# Nanobody substitutions against a bacterial CRM domain

The site on this bacterial CRM domain-containing protein posed a mixed chemical problem. Its helices and strands placed alanines and leucines among arginines, glutamates and glutamines, so a binder had to cover nonpolar surface while accommodating charges of both signs.

Target sequence: MPLTGKQRRHLRALGHHLEPVVIVGQAGVTEGVIAAIEQALQDHELIKVKINEGPETRQEAAARIAEGAQAELAQLLGRTALVFKKRKKDSKFEKF

Starting nanobody: EVQLVESGGGLVQPGGSLRLSCAASGRTSSIESMAWYRQAPGKGRELVAGIFKDGSTAYADSVKGRFTISRDNAKNTLYLQMNSLRPEDTAVYYCAALRSDGKDDSGEVYISHRYWGQGTLVTVSS

Here is the predicted structure of the unmutated complex.
């Protein structure tokens, strides 16, 4: 489901204190990176991803992450992406 | 703003083909990816196929080999060629664009917005 502006602002506030849990390295957004992001989203629903310099611009990498993980991009700040995907069951974000 | 208008849906027999189109207009210069999603009755919306700014593509496993996403940059139009259609492909198909904006009011936050079309119904039935 698409995020509203209010929801995005809420997620950004929650994400301010998060540390990156997945790193996109010099090879870029690979299938392995997408798999790691999918697992982290299943575990946490809201995560930070660090995007190191690589073959993609930070905007290209963020887009690949959002589409590959079927997730929402709540924020792209510098080379850090705040990525959100609500779990189908036991979500912390059912009505936020 | 980005506006997306889908067309090409309809009723088709199993094994048949359809070609969906999505015309994009408005502020299209910062589109990083375009994609087709679908939503079957009682189900969530799922990715079908995506195409990125560099022309690379991604497909859901269920449609690989049968569907082909493509884009005409001159016309700002996204296509989905759907072949060998099956009853389980029945859904409302949505065009989506992920647009990346520049820095926000703080000067450092870069916000991406996903835009959606209104959808086009595809029914695959005998």

All structures and outcomes here were model predictions, and experiments might show different effects. Residues were numbered sequentially along each chain, without an antibody numbering scheme. Each round altered the working design, the best variant so far, in the nanobody's binding loops (CDR1 to CDR3).

## Round 1: histidine 113 to lysine, arginine 114 to glutamate

In CDR3, His113 grazed target Arg8, while Arg114 formed salt bridges with target Glu67 and Glu72 and a hydrogen bond to the Ala71 backbone. The substitutions were predicted to impair binding severely. No reliable pose emerged, plausibly because the new glutamate faced two negative charges.

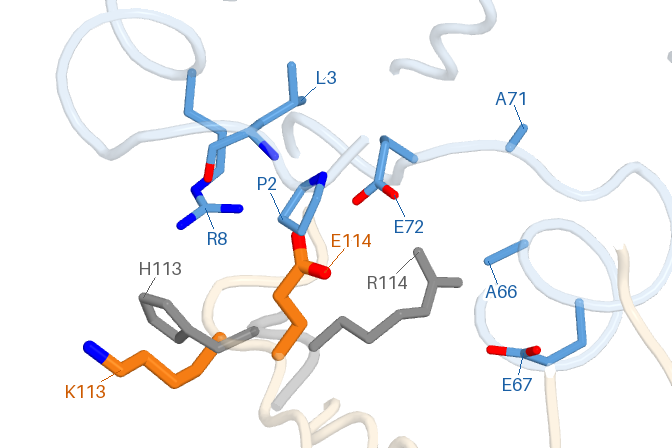
Arginine 114 to glutamate and histidine 113 to lysine, overlaid near target Arg8, Glu67 and Glu72, with old side chains gray, new ones orange and target residues blue. Throughout, dashed lines are the polar contacts of just the one model drawn; only those that persist from model to model count as bonds in the text.

## Round 2: leucine 98 to arginine, serine 100 to isoleucine

Leu98 of CDR3 rested against target Ala63, and Ser100 lay just within reach of target Gln59. Predicted affinity was far lower, and the model could not place the variant with confidence. A long, charged arginine may have suited the small nonpolar contact poorly.

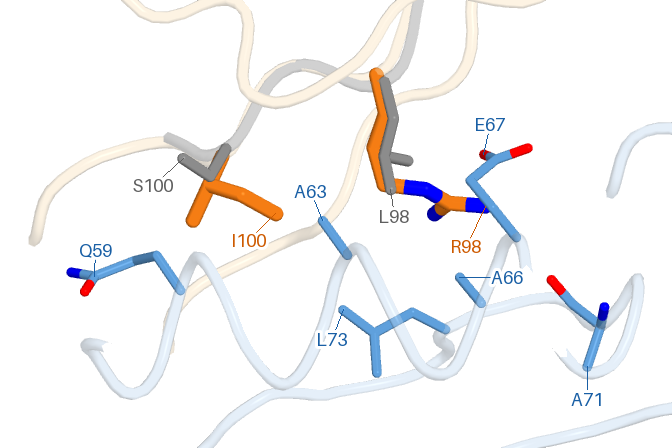
Leucine 98 to arginine and serine 100 to isoleucine, overlaid near target Gln59 and Ala63.

## Round 3: histidine 113 to tyrosine, arginine 114 to alanine

The binder's His113 skimmed target Arg8, and its Arg114 bridged target Glu67 and Glu72. This pair was expected to hurt badly and left the pose uncertain. Alanine added no repelling charge, so losing the salt bridges may have been enough, although the tyrosine could have contributed.

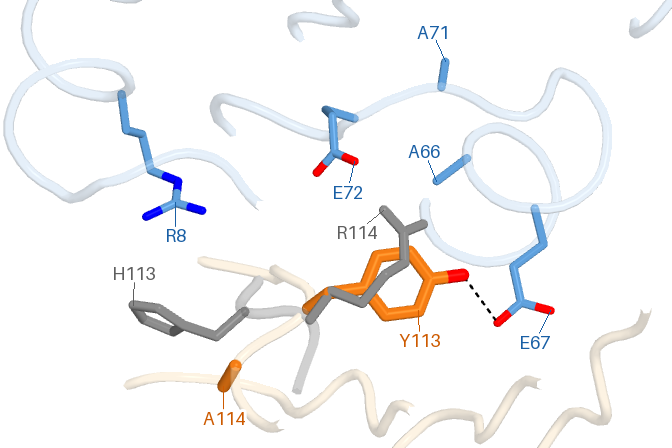
Arginine 114 to alanine and histidine 113 to tyrosine, near target Arg8, Glu67 and Glu72.

## Round 4: serine 33 to aspartate, arginine 114 to lysine

Ser33 of CDR1 lightly touched target Ala63 and Glu67, the latter also a partner of binder Arg114. By the model, the variant was much less likely to bind and had no dependable pose. Lysine kept the charge but lacked arginine's broad hydrogen-bonding group, and aspartate may have repelled Glu67.

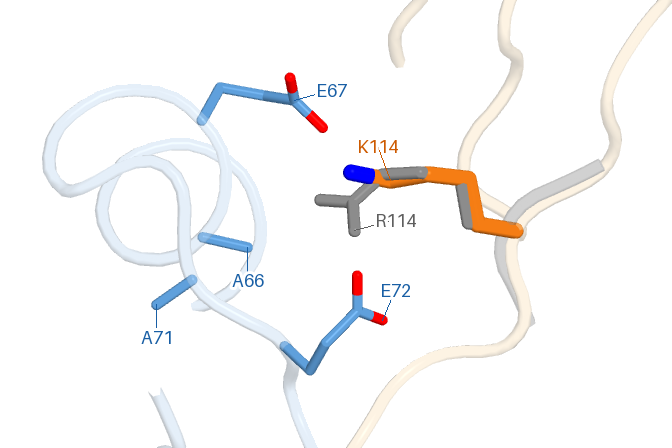
Arginine 114 to lysine, overlaid near target Glu67, Ala71 and Glu72.

## Round 5: valine 109 to isoleucine, serine 112 to arginine

These CDR3 residues lay along a target strand, Val109 against its Gln75 and Leu77, and Ser112 against its Leu73. The pair was predicted to diminish binding sharply, with no convincing complex. Arginine may have crowded the strand or been repelled by target Arg8.

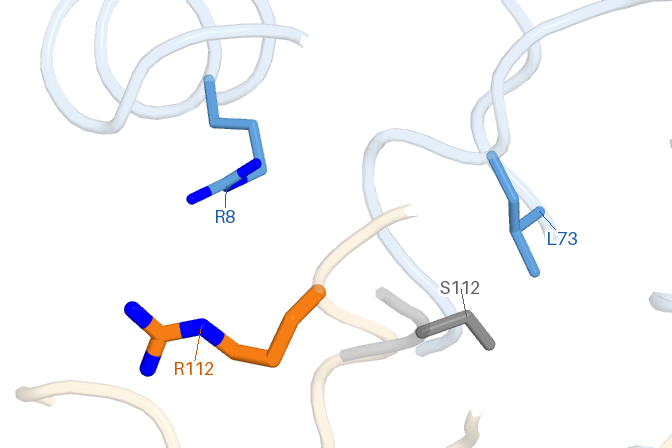
Serine 112 to arginine, beside target Arg8 and Leu73.

## Round 6: alanine 58 to leucine, valine 109 to asparagine

Ala58 of CDR2 had no lasting contact, whereas Val109 leaned on target Gln75 and Leu77. Predicted affinity was higher, and this variant replaced the start as the working design.

Asn109 hydrogen-bonded to Gln75 while staying against Leu77, and Leu58 brushed target Glu67 and Gly68. Elsewhere, binder Ser33 gained a hydrogen bond to Glu67. Pairing two amides probably helped, though neither substitution was tested alone.

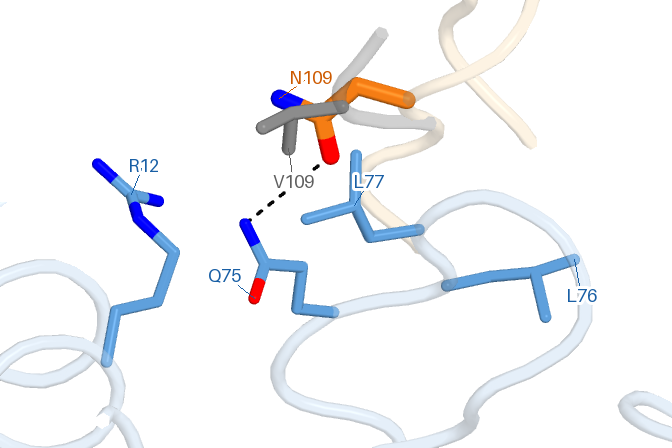
Valine 109 to asparagine, beside target Gln75 and Leu77.

## Round 7: serine 100 to phenylalanine, lysine 103 to tyrosine

Neither CDR3 residue touched the target consistently in the working design. The substitutions were predicted to improve binding and were both carried forward.

Phe100 settled against target Gln59 and Leu73, Tyr103 hydrogen-bonded to target Arg58, and binder Ser112 gained a hydrogen bond to the Leu73 backbone. The phenyl ring likely covered surface that serine could not reach, and removing lysine may have eased repulsion from the target's arginines.

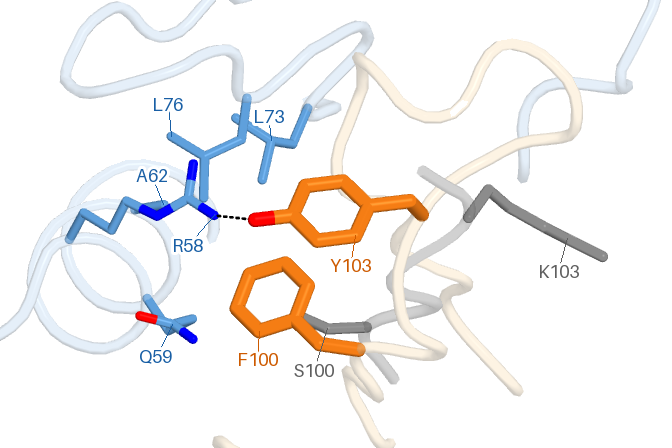
Serine 100 to phenylalanine and lysine 103 to tyrosine, near target Arg58, Gln59 and Leu73.

## Round 8: phenylalanine 52 to lysine, tyrosine 110 to aspartate

Phe52 of CDR2 covered target Ala63, Arg64 and Glu67. Tyr110 of CDR3 lay against target Arg58, Gln59 and Leu76, hydrogen-bonding to Gln59 and pairing backbones with Leu76. Replacing both was expected to hurt greatly. The model found no trustworthy pose, perhaps because charged side chains could not replace the rings' packing.

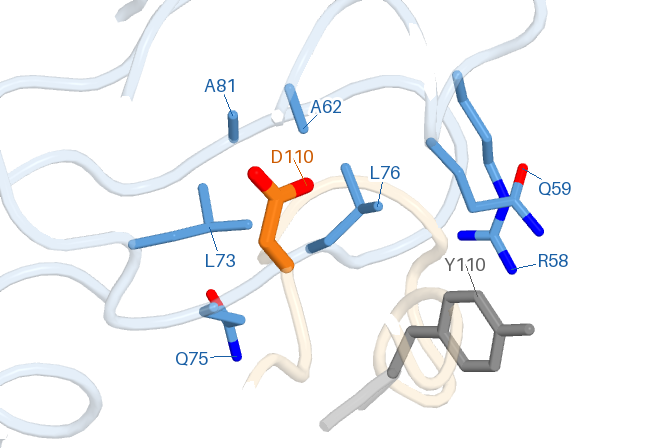
Tyrosine 110 to aspartate, overlaid near target Arg58, Gln59 and Leu76.

## Round 9: phenylalanine 52 to glutamate, tyrosine 110 to asparagine

The same binder rings were exchanged, Phe52 on the target helix and Tyr110 beside target Leu76. Predicted affinity fell steeply, and the pose was unresolved. With either charge at position 52 faring poorly, lost aromatic packing at one or both positions seemed the simplest explanation.

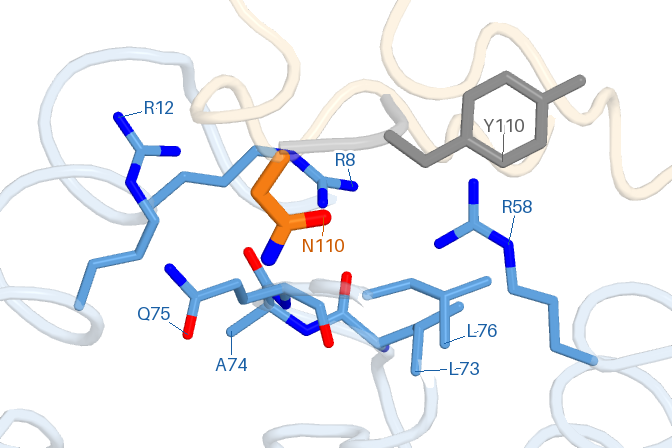
Tyrosine 110 to asparagine, overlaid near target Arg58 and Leu76.

## Round 10: asparagine 109 to aspartate, isoleucine 111 to glutamate

In CDR3, Asn109 hydrogen-bonded to target Gln75, while Ile111 had no stable partner. The pair was predicted to boost binding greatly and entered the working design.

Both acids formed salt bridges with target Arg12, and Asp109 kept the Gln75 bond. Further bridges joined binder Glu108 to target Arg58 and framework Lys64 to target Glu31, although binder Leu98 and Tyr110 lost some contacts. Better charge matching probably outweighed those losses.

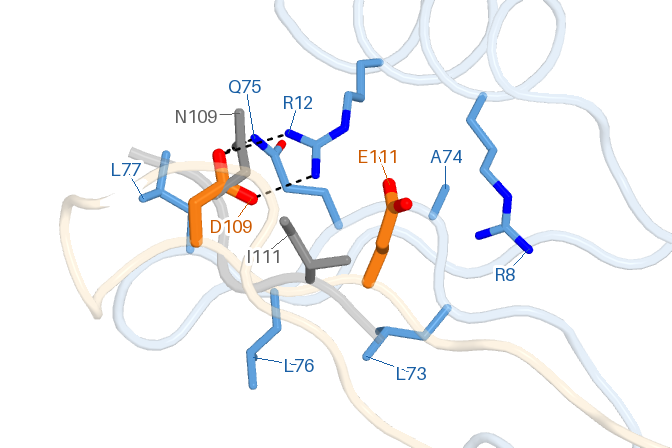
Asparagine 109 to aspartate and isoleucine 111 to glutamate, near target Arg12 and Gln75.

## Round 11: phenylalanine 52 to asparagine, leucine 98 to asparagine

Binder Phe52 lay across target Ala63, Arg64 and Glu67, and binder Leu98 now only skimmed that helix. The variant was far less likely to bind, by the model, and could not be placed reliably. Small polar amides presumably covered the helix less well.

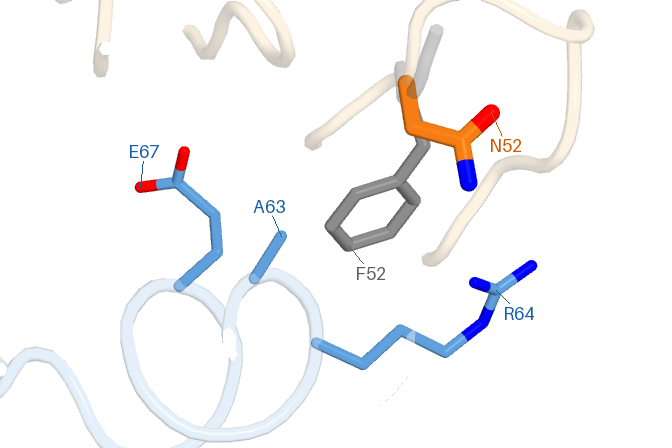
Phenylalanine 52 to asparagine, overlaid near target Ala63, Arg64 and Glu67.

## Round 12: glutamate 108 to aspartate, serine 112 to aspartate

Glu108 of CDR3 bridged to target Arg58, while Ser112 hydrogen-bonded to the target's Leu73 backbone and, through its own backbone, to Arg8. Predicted affinity was much lower.

Asp108 kept its bridge and added bonds to target Gly78. Asp112 gained a bridge to Arg8, but lost the Leu73 hydrogen bonds and sat near target Glu72. That repulsion may have been costly, as may the loss of binder Glu111's bridge to target Arg12.

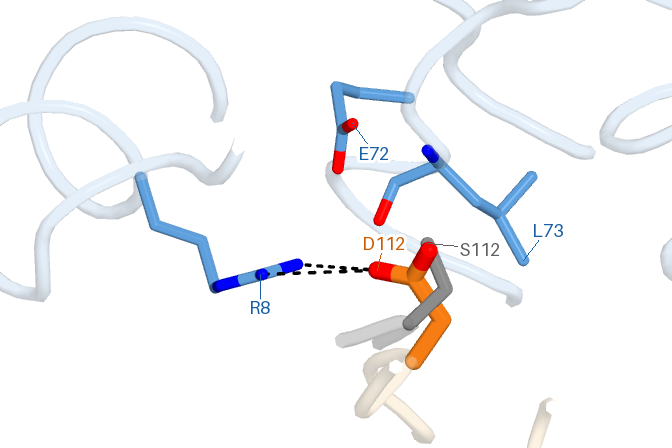
Serine 112 to aspartate, among target Arg8, Glu72 and Leu73.

## Round 13: leucine 58 to isoleucine, phenylalanine 100 to aspartate

Binder Leu58 grazed target Gly68, whereas Phe100 nestled among target Gln59, Ala62, Ala63 and Leu73. The substitutions were predicted to impair binding heavily, leaving no credible pose. Putting a charge into that largely nonpolar patch was the likelier cause.

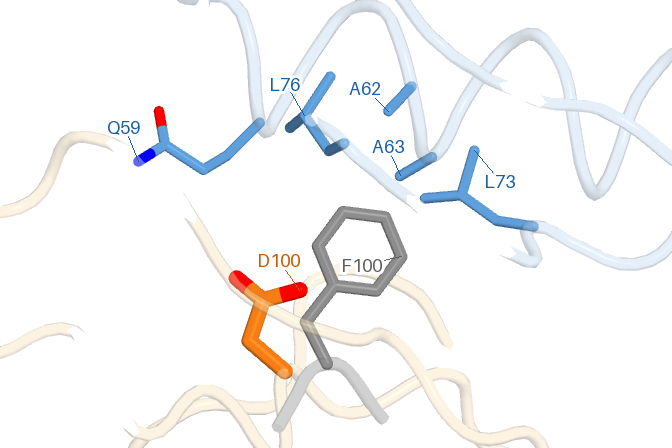
Phenylalanine 100 to aspartate, near target Ala62, Ala63 and Leu73.

## Round 14: phenylalanine 100 to tyrosine, glutamate 108 to valine

Binder Phe100 occupied that same patch, and Glu108 paired with target Arg58. This combination was expected to hurt. Tyr100 hydrogen-bonded to the target backbone at Gln59 and Ala63 but no longer packed against the alanines, while Val108 held Arg58 only through its backbone. Either the reduced packing or the missing salt bridge could have been responsible.

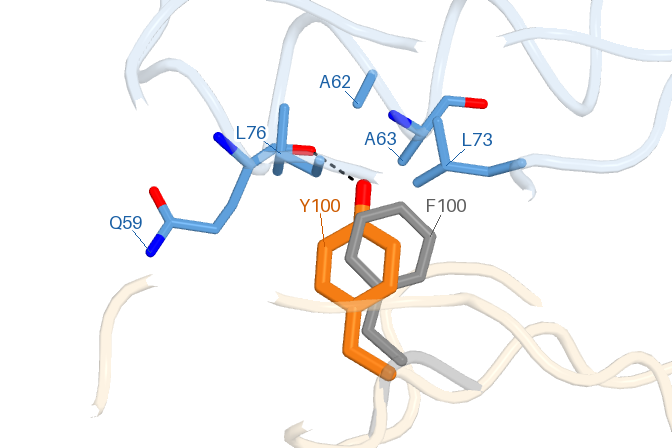
Phenylalanine 100 to tyrosine, near target Gln59, Ala63 and Leu73.

## Round 15: serine 112 to tyrosine, arginine 114 to isoleucine

Binder Ser112 held target Leu73, while Arg114 engaged target Glu67 and the backbones of Ala66 and Ala71. Predicted affinity dropped sharply, and no clear pose remained. Tyrosine was probably too bulky beside the strand, and isoleucine could not supply arginine's polar contacts.

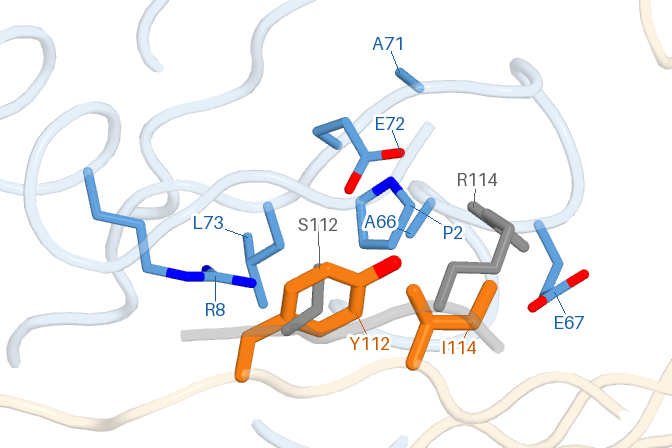
Serine 112 to tyrosine and arginine 114 to isoleucine, near target Glu67, Ala71 and Leu73.

## Round 16: phenylalanine 52 to tryptophan, aspartate 109 to glutamine

Binder Phe52 covered the target helix, and Asp109 contacted target Arg12, Gln75 and Leu77. Predicted binding was essentially unchanged, so the working design stayed.

Trp52 preserved the packing and hydrogen-bonded to the target's Ala63 backbone. Gln109 lacked the salt bridge but still bonded to Gln75, as binder Tyr103 now did. Both substitutions may have been tolerated, or their effects may have cancelled.

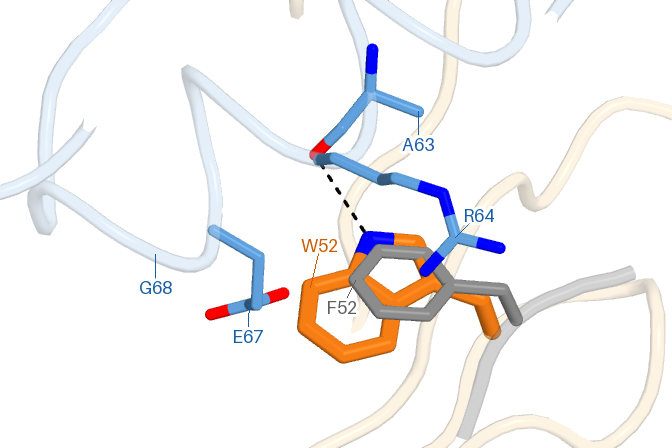
Phenylalanine 52 to tryptophan, near target Ala63, Arg64 and Glu67.

## Round 17: aspartate 109 to glycine, tyrosine 110 to phenylalanine

Binder Asp109 bridged to target Arg12, while Tyr110 touched target Arg58 and Gln59 and paired backbones with Leu76. Predicted affinity held about level, and the variant was not carried forward.

Phe110 kept the backbone pairing, Gly109 made only glancing contact, and binder Glu108 lost its hold on Arg58. Binder Tyr103 gained contact with target Gln75, but the contacts did not fully explain this tolerance.

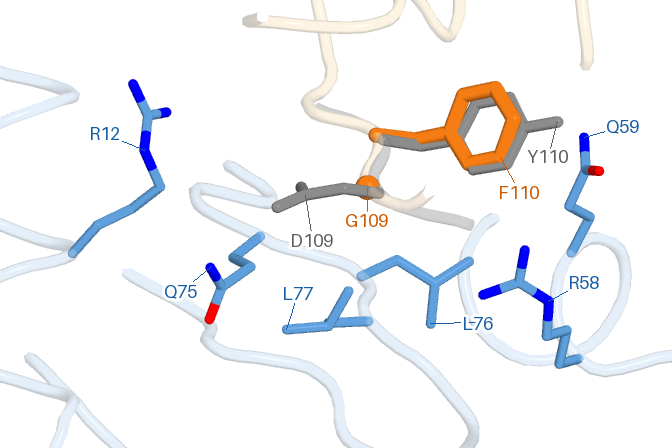
Tyrosine 110 to phenylalanine and aspartate 109 to glycine, near target Arg12, Arg58 and Leu76.

## Round 18: phenylalanine 100 to leucine, serine 112 to aspartate

Binder Phe100 and Ser112 both met target Leu73, with the ring also covering Gln59, Ala62 and Ala63. The pair was predicted to diminish binding greatly. Leu100 reached only Gln59. Asp112 kept the Leu73 bonds this time and bridged to target Arg8, but again approached target Glu72, suggesting repulsion compounded by lost packing.

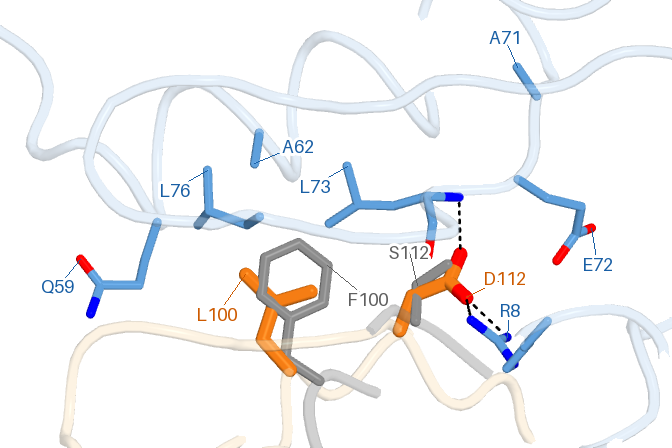
Serine 112 to aspartate and phenylalanine 100 to leucine, near target Gln59, Glu72 and Leu73.

## Round 19: tyrosine 110 to phenylalanine, arginine 114 to histidine

Binder Tyr110 contacted target Arg58, Gln59 and Leu76, and Arg114 bridged to target Glu67. By the model, this variant was less likely to bind. Phe110 retained Arg58 and Leu76, while His114 hydrogen-bonded to target Glu72 without a salt bridge. Since Phe110 had been tolerated in round 17, losing arginine was the likelier cause.

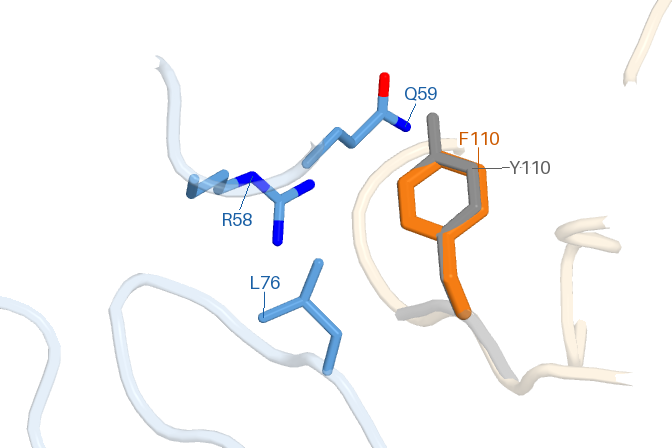
Tyrosine 110 to phenylalanine, near target Arg58, Gln59 and Leu76.

## The final design and what the predictions favored

The round 10 variant ranked best overall, with far higher predicted affinity than the start. It carried Leu58, Phe100, Tyr103, Asp109 and Glu111.

Final nanobody: EVQLVESGGGLVQPGGSLRLSCAASGRTSSIESMAWYRQAPGKGRELVAGIFKDGSTLYADSVKGRFTISRDNAKNTLYLQMNSLRPEDTAVYYCAALRFDGYDDSGEDYESHRYWGQGTLVTVSS

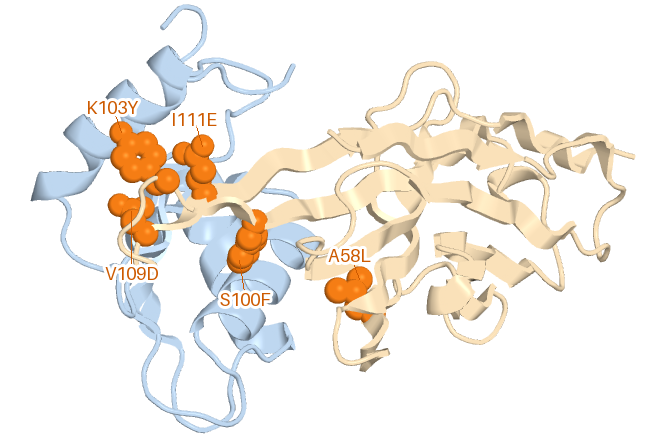
The final complex, with the target pale blue, the binder pale orange and side chains differing from the start as orange spheres.

Because substitutions came in pairs, preferences at single positions remained inferences. The predictions favored an aromatic ring at binder position 52 and phenylalanine at 100, covering the target helix around Ala63. Along the target strand, they favored an aromatic residue at 110 and a small, neutral serine at 112. Charges fared best when matched locally: binder Arg114 to target Glu67, and binder glutamates 108 and 111 to target Arg58 and Arg12. Position 109 appeared more forgiving.

The predictions argued against replacing Arg114, trading the rings for small or charged side chains, and putting bulk or charge at 112, even where that added a salt bridge.